Designing a minibinder against MsrB

The target was the peptide methionine sulfoxide reductase MsrB of Hathewaya histolytica: MNHKKEKEYKKLDTEKLKENLTELQYNVTQRNATEKPFLNKYDKHFEDGIYVDIVSGEPLFLSIDKFNSGCGWPAFSKPISRKYIKERADFSHGMSRIEVRSKNADSHLGHVFNDGPIENGGMRYCINSASLKFIAKDKLKEEGYEEFLPLFEKDKQEL

The starting design was a 90-residue minibinder: MLEYVRDAFDEFKRLFERGEFRELRRKLREFFRELESRGLLDGFEFEYDGETLSYDDAFFYRLMSVDRNDRRAFYVLLYSVMVYVLSELR

Modelled complex:
Amino acid sequence: MNHKKEKEYKKLDTEKLKENLTELQYNVTQRNATEKPFLNKYDKHFEDGIYVDIVSGEPLFLSIDKFNSGCGWPAFSKPISRKYIKERADFSHGMSRIEVRSKNADSHLGHVFNDGPIENGGMRYCINSASLKFIAKDKLKEEGYEEFLPLFEKDKQEL
Amino acid sequence: MLEYVRDAFDEFKRLFERGEFRELRRKLREFFRELESRGLLDGFEFEYDGETLSYDDAFFYRLMSVDRNDRRAFYVLLYSVMVYVLSELR
Repeated sequence: MNHKKEKEYKKLDTEKLKENLTELQYNVTQRNATEKPFLNKYDKHFEDGIYVDIVSGEPLFLSIDKFNSGCGWPAFSKPISRKYIKERADFSHGMSRIEVRSKNADSHLGHVFNDGPIENGGMRYCINSASLKFIAKDKLKEEGYEEFLPLFEKDKQEL
Repeated sequence: MLEYVRDAFDEFKRLFERGEFRELRRKLREFFRELESRGLLDGFEFEYDGETLSYDDAFFYRLMSVDRNDRRAFYVLLYSVMVYVLSELR
């Protein structure tokens, strides 16, 4: 156990978050703000890689699971693993939605809906770009995410 | 199974909006027993009202106790299960 150290994802204190995050990133992740649709970094971004939590670096979404929903924010059919997310009731703005947050950093990410493509499981994780940092596939090893490289192998996707 | 789950949720919404709560409770009980038998609720967690809920008798009873005036509670609790189950089915 101890000689097989798992990667640990940590949240910096508030002062360092304000230093390391833009105002938009801080307001979205820490204060549950929503960025503008269609005018955000990853809405139309479709490159091979993973999307991690901007605060902690937790691996959240795989590019393979990204799809164009037309909603104005990046959309994913599922997370990389449910151990890095949590879901909770959100009654804000007169709506009943399920909010998605990162498990360790407790960053606001967005919401999940059941109106996604049925062929991909029917889910739509609608996520703020400001909560995400993209790590390109060819940078995964360099950035400490090499354990996720096998997820891009054709043999696993054919299952 | 995906279609079974989606069809069930549509029926639960109809029964709830019509106030047919006896039939709704009966159908929900049947549905959750089916999900349990398939292991589809084993890892369910959901944050509600400051608590982390897991699937157990208390969660089920809470869902079964909602009425017309608890419309938002009913839908969010039901929806949390739907999101989880559909995620497990991929």

At the site, the binder's first strand paired with the backbone of target Glu87 and Ala89. Its fourth helix lay across target Phe91, Ile98, Val112 and Met123, a hydrophobic surface bordered by Arg82 and Asn114. All structures and shifts in binding were computed, and none was checked by experiment. Each variant was made from the best design so far, the baseline, and compared with it.

The first variant combined R72K and Y84H, for a predicted gain. In the binder's fourth helix, Lys72 stayed against target Phe91 but left Gly94, and His84 only grazed target Arg82, where tyrosine had rested. Binder Tyr79 also lost its hydrogen bonds to target Asn114. These losses did not explain the gain, but both changes entered the baseline.

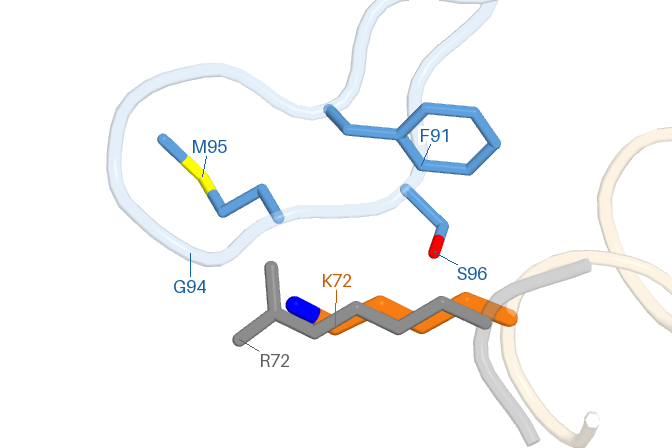
R72K near target Phe91 and Gly94, with the old side chain gray, the new one orange and target residues blue. In every panel, a dashed line is a polar contact in that particular model; a bond that most other predictions lack is treated as absent in the text.

Next, Y79F outperformed the baseline in silico and was kept. The binder's tyrosine had been only brushing target Ile98 and Asn114, whereas phenylalanine settled against both, along with Val112, Phe113 and Met123. Shedding the hydroxyl probably let the ring sit more comfortably in this largely nonpolar patch.

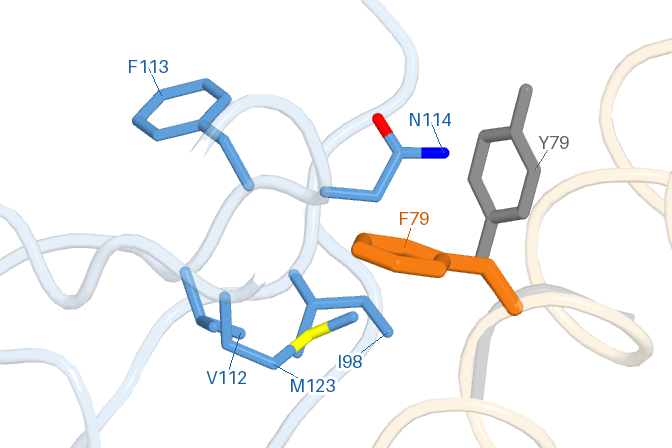
Y79F among target Ile98, Val112, Phe113, Asn114 and Met123.

F46Y with S80N was predicted to be very harmful. Binder Phe46 had lain against target Glu87, Arg88, Ala89 and Ile98, with binder Ser80 just reaching Ile98. The variant could not be placed reliably. Larger polar groups may fit poorly near that isoleucine, though neither change was tested alone.

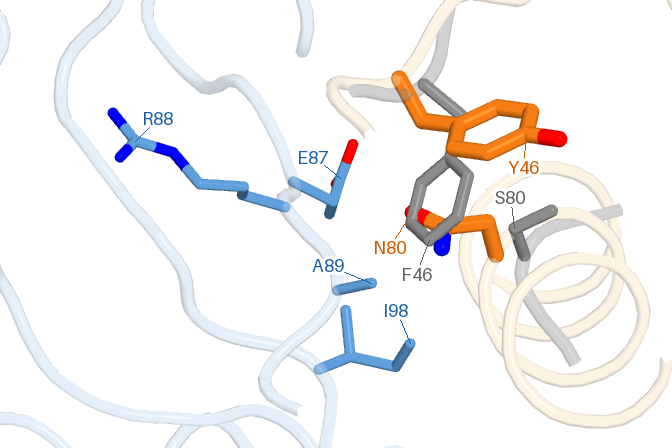
F46Y and S80N with target Glu87, Arg88, Ala89 and Ile98.

F9L, in the binder's first helix, was expected to hurt. Neither residue consistently touched the target, but contacts shifted elsewhere, with binder Val83 trading target Met123 for Val112. The larger ring may have supported the binder's own fold.

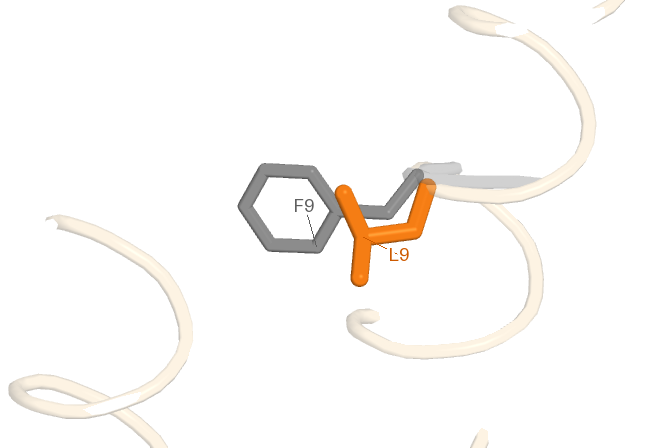
F9L, with no target residue close enough to show.

E47S brought a predicted loss. Serine preserved the binder strand's backbone pairing but gave up the glutamate's salt bridges to target Lys86 and Arg88. This suggested that a negative charge opposite those basic residues added something to the pairing itself.

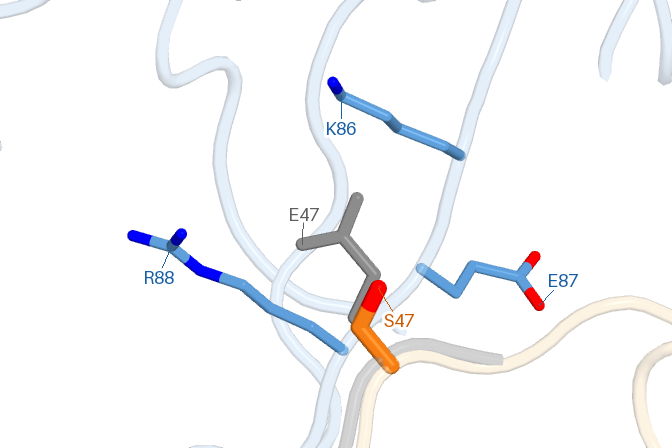
E47S opposite target Lys86, Glu87 and Arg88.

F46R underperformed badly in silico, leaving no dependable model of the complex. The binder's phenylalanine had covered target Ala89 and Ile98 next to Arg88. A flexible, positively charged side chain was presumably ill suited to a nonpolar spot beside another arginine.

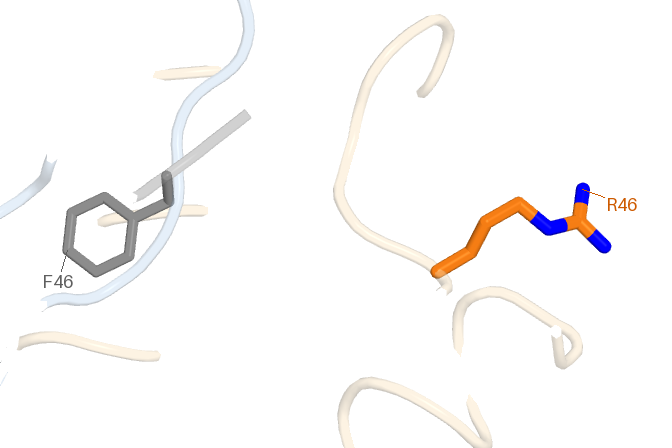
F46R, with the old binder laid onto the new pose and no target residue in range.

Y75R was predicted to be helpful and joined the baseline. Neither side chain at this fourth-helix position held a lasting contact with the target. Binder Lys72 gained a hydrogen bond to the backbone of target Gly94, while binder Arg90 lost one to target Asn120, an exchange that left the benefit unexplained.

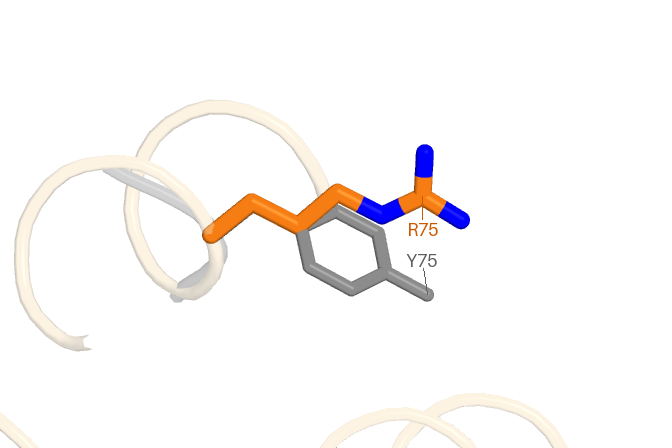
Y75R, with no target residue near enough to draw.

Together, L28I, Y48L and F60Y produced a large predicted loss. On the binder's strand, Leu48 kept the tyrosine's contact with target Phe91 but not with Ala89, and salt bridges from binder Glu45 and Glu47 to target Lys103 and Lys86 disappeared. Binder positions 28 and 60 lay off the interface. This variant alone could not assign the blame.

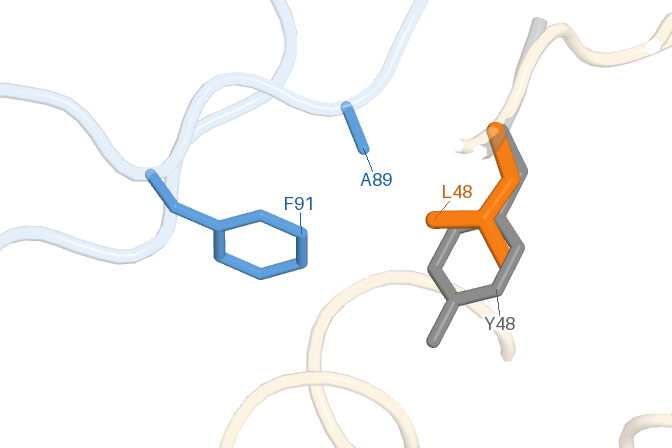
Y48L beside target Ala89 and Phe91.

The combination of F46Y, E47D and V83D was expected to hurt severely, and no trustworthy arrangement emerged. It added a hydroxyl to the binder ring beside target Ile98, shortened the acid reaching target Lys86 and Arg88, and put a charge where valine had met target Met123. Any of these could have contributed.

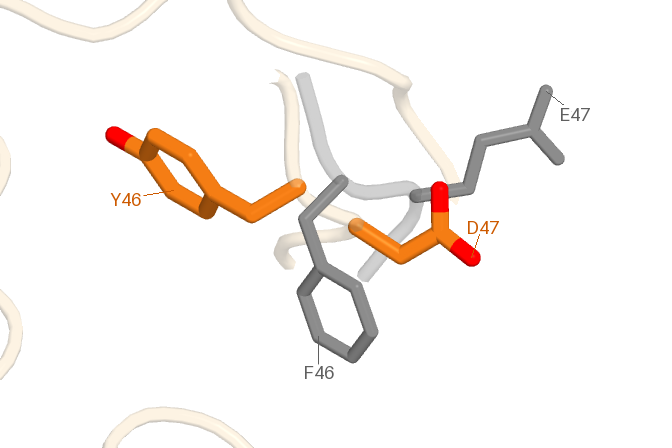
E47D and F46Y, with the old binder superimposed on the new pose and no target residue in range.

F31V, M82F and L86M gave a predicted gain and were all carried forward. Binder positions 82 and 86 touched target Met123 both before and after, while position 31 stayed off the interface. An aromatic ring and a pliable methionine might fit that sulfur-containing side chain better, but an internal effect of Val31 was also possible.

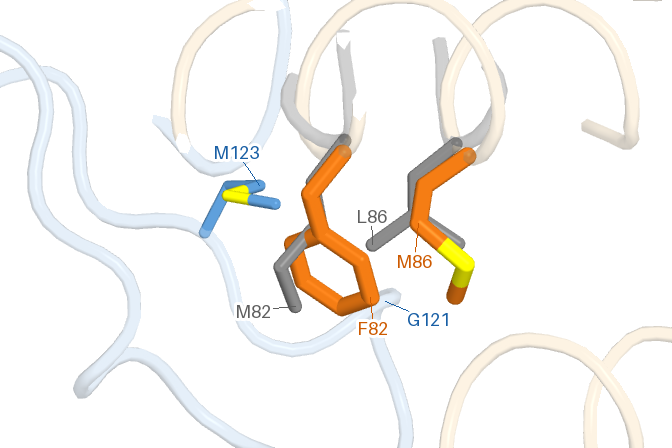
L86M and M82F near target Gly121 and Met123.

Y48L, now alone, was predicted to be harmless, though no improvement, so the baseline stood. Leucine again held target Phe91 and let go of Ala89, and binder Glu47 lost its salt bridge to target Lys86. Those particular contacts appeared dispensable here.

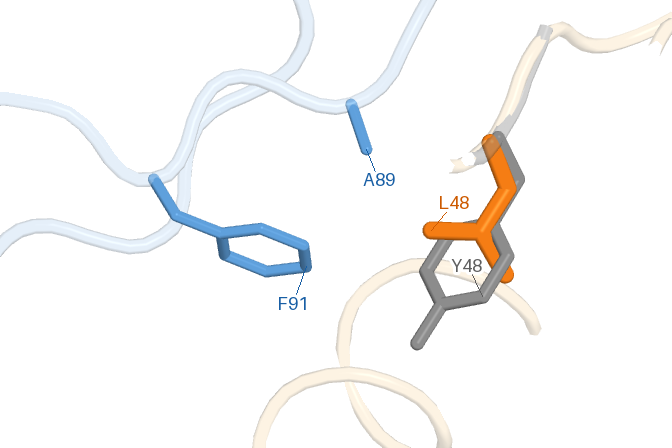
Y48L with target Ala89 and Phe91.

F60Y by itself made essentially no difference in silico and was not adopted. Neither ring engaged the target from the binder's third helix. Suspicion for the earlier loss with Y48L and F60Y thus fell on L28I or on the combination, although the baseline had since changed.

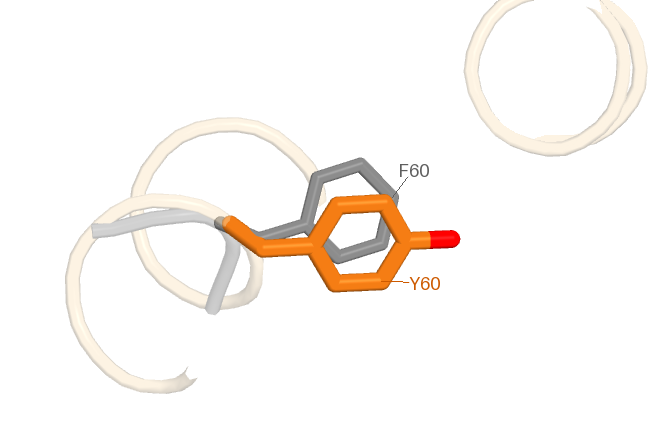
F60Y, with no target residue close enough to appear.

D57E was likewise predicted to be neutral and was left behind. It lengthened an acid in the binder's third helix that had no regular partner on the target, and keeping the charge probably made it easy to tolerate.

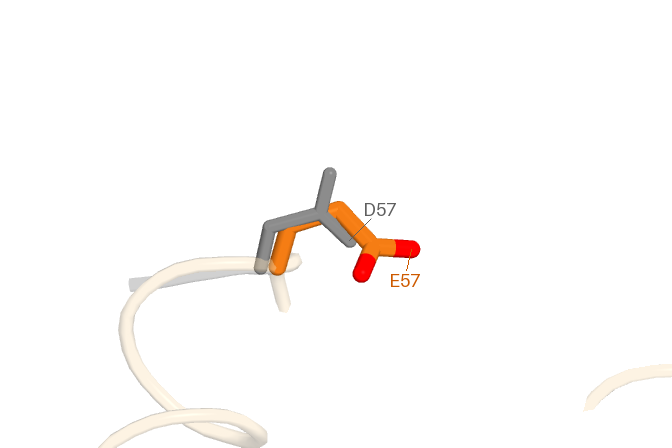
D57E, with no target residue within drawing distance.

K72Y with F82L underperformed in silico. Binder Tyr72 reached beyond target Phe91 to Gly94, Met95 and Ser96, adding hydrogen bonds, while binder Leu82 remained on target Met123. Losing the ring at 82 may have outweighed the new contacts, or the tyrosine itself may have been unfavorable.

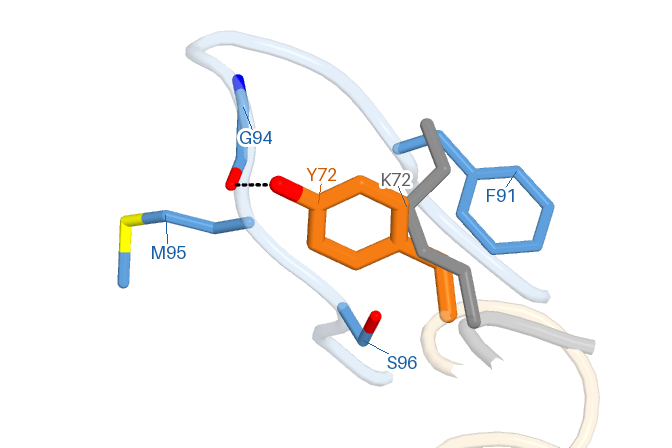
K72Y against target Phe91, Gly94, Met95 and Ser96.

K72S with F79Y was predicted to be strongly harmful. Binder Ser72 kept target Phe91 and formed a hydrogen bond to Ser96. Binder Tyr79 hydrogen-bonded to the backbone of target Val112 and Asn114 but no longer nestled against Val112 or Met123. The result agreed with the earlier preference for phenylalanine, though the serine may have shared responsibility.

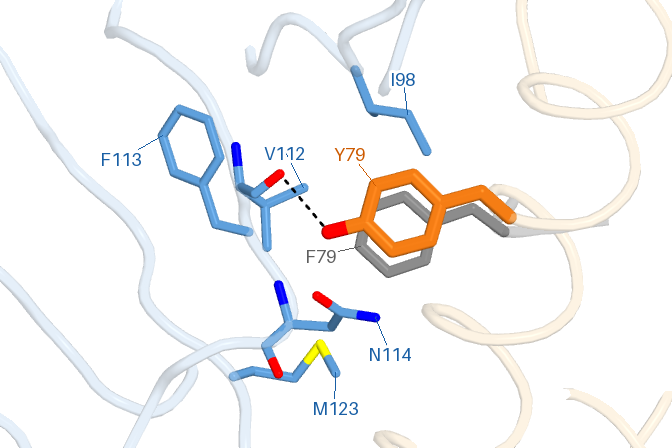
F79Y among target Ile98, Val112, Phe113, Asn114 and Met123.

V83W, S87E and R90V led to a steep predicted loss, with no reliable placement of the binder. Its Val83 had touched target Met123, its Ser87 target Arg82, and its Arg90 target Lys78, Asn120 and Gly121. Tryptophan may have crowded the interface and valine may have lacked arginine's reach, but the effects could not be separated.

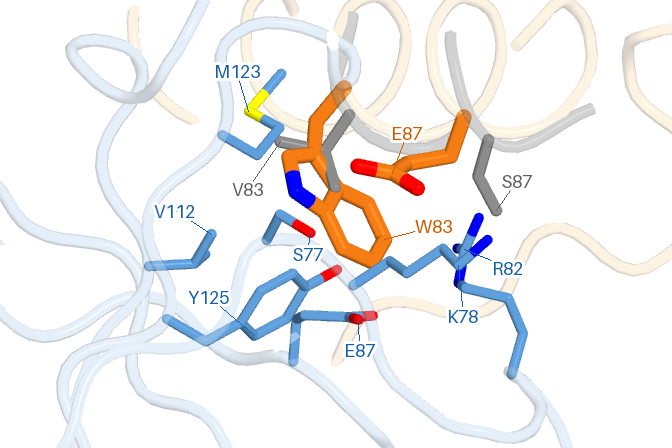
V83W and S87E amid target residues including Lys78, Arg82, Val112 and Met123.

The best design overall carried F31V, R72K, Y75R, Y79F, M82F, Y84H and L86M. It far outperformed the start in silico, with a confidently modelled interface. Its sequence was: MLEYVRDAFDEFKRLFERGEFRELRRKLREVFRELESRGLLDGFEFEYDGETLSYDDAFFYRLMSVDRNDRKAFRVLLFSVFVHVMSELR

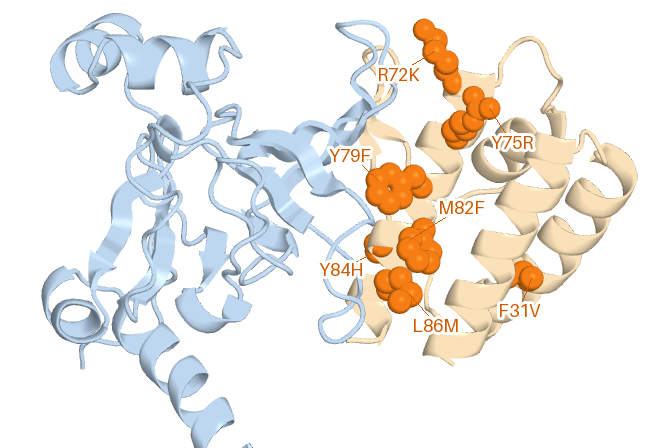
The final complex, with the target pale blue, the binder pale orange and side chains that differ from the start as orange spheres.

Taken together, the predictions favored a binder strand paired with target Glu87 and Ala89, carrying phenylalanine at 46 against target Ile98 and glutamate at 47 facing target Lys86 and Arg88. Binder position 48 accepted tyrosine or leucine against target Phe91. On the fourth helix, the clearest preference was for Phe79 in the target's Ile98, Val112 and Phe113 patch. Hydrophobic side chains at binder positions 82, 83 and 86 gathered around target Met123, with binder Lys72, Ser87 and Arg90 at the edges, though these positions were only changed in combinations.

The predictions argued against arginine at binder position 46, removing the acid at 47, a hydroxyl on the ring at 79 and shrinking Phe9 behind the interface. Less certainly, they disfavored tyrosine at 46 and charge or great bulk at 83. On this surface, close nonpolar packing appeared to count for more than extra hydrogen bonds.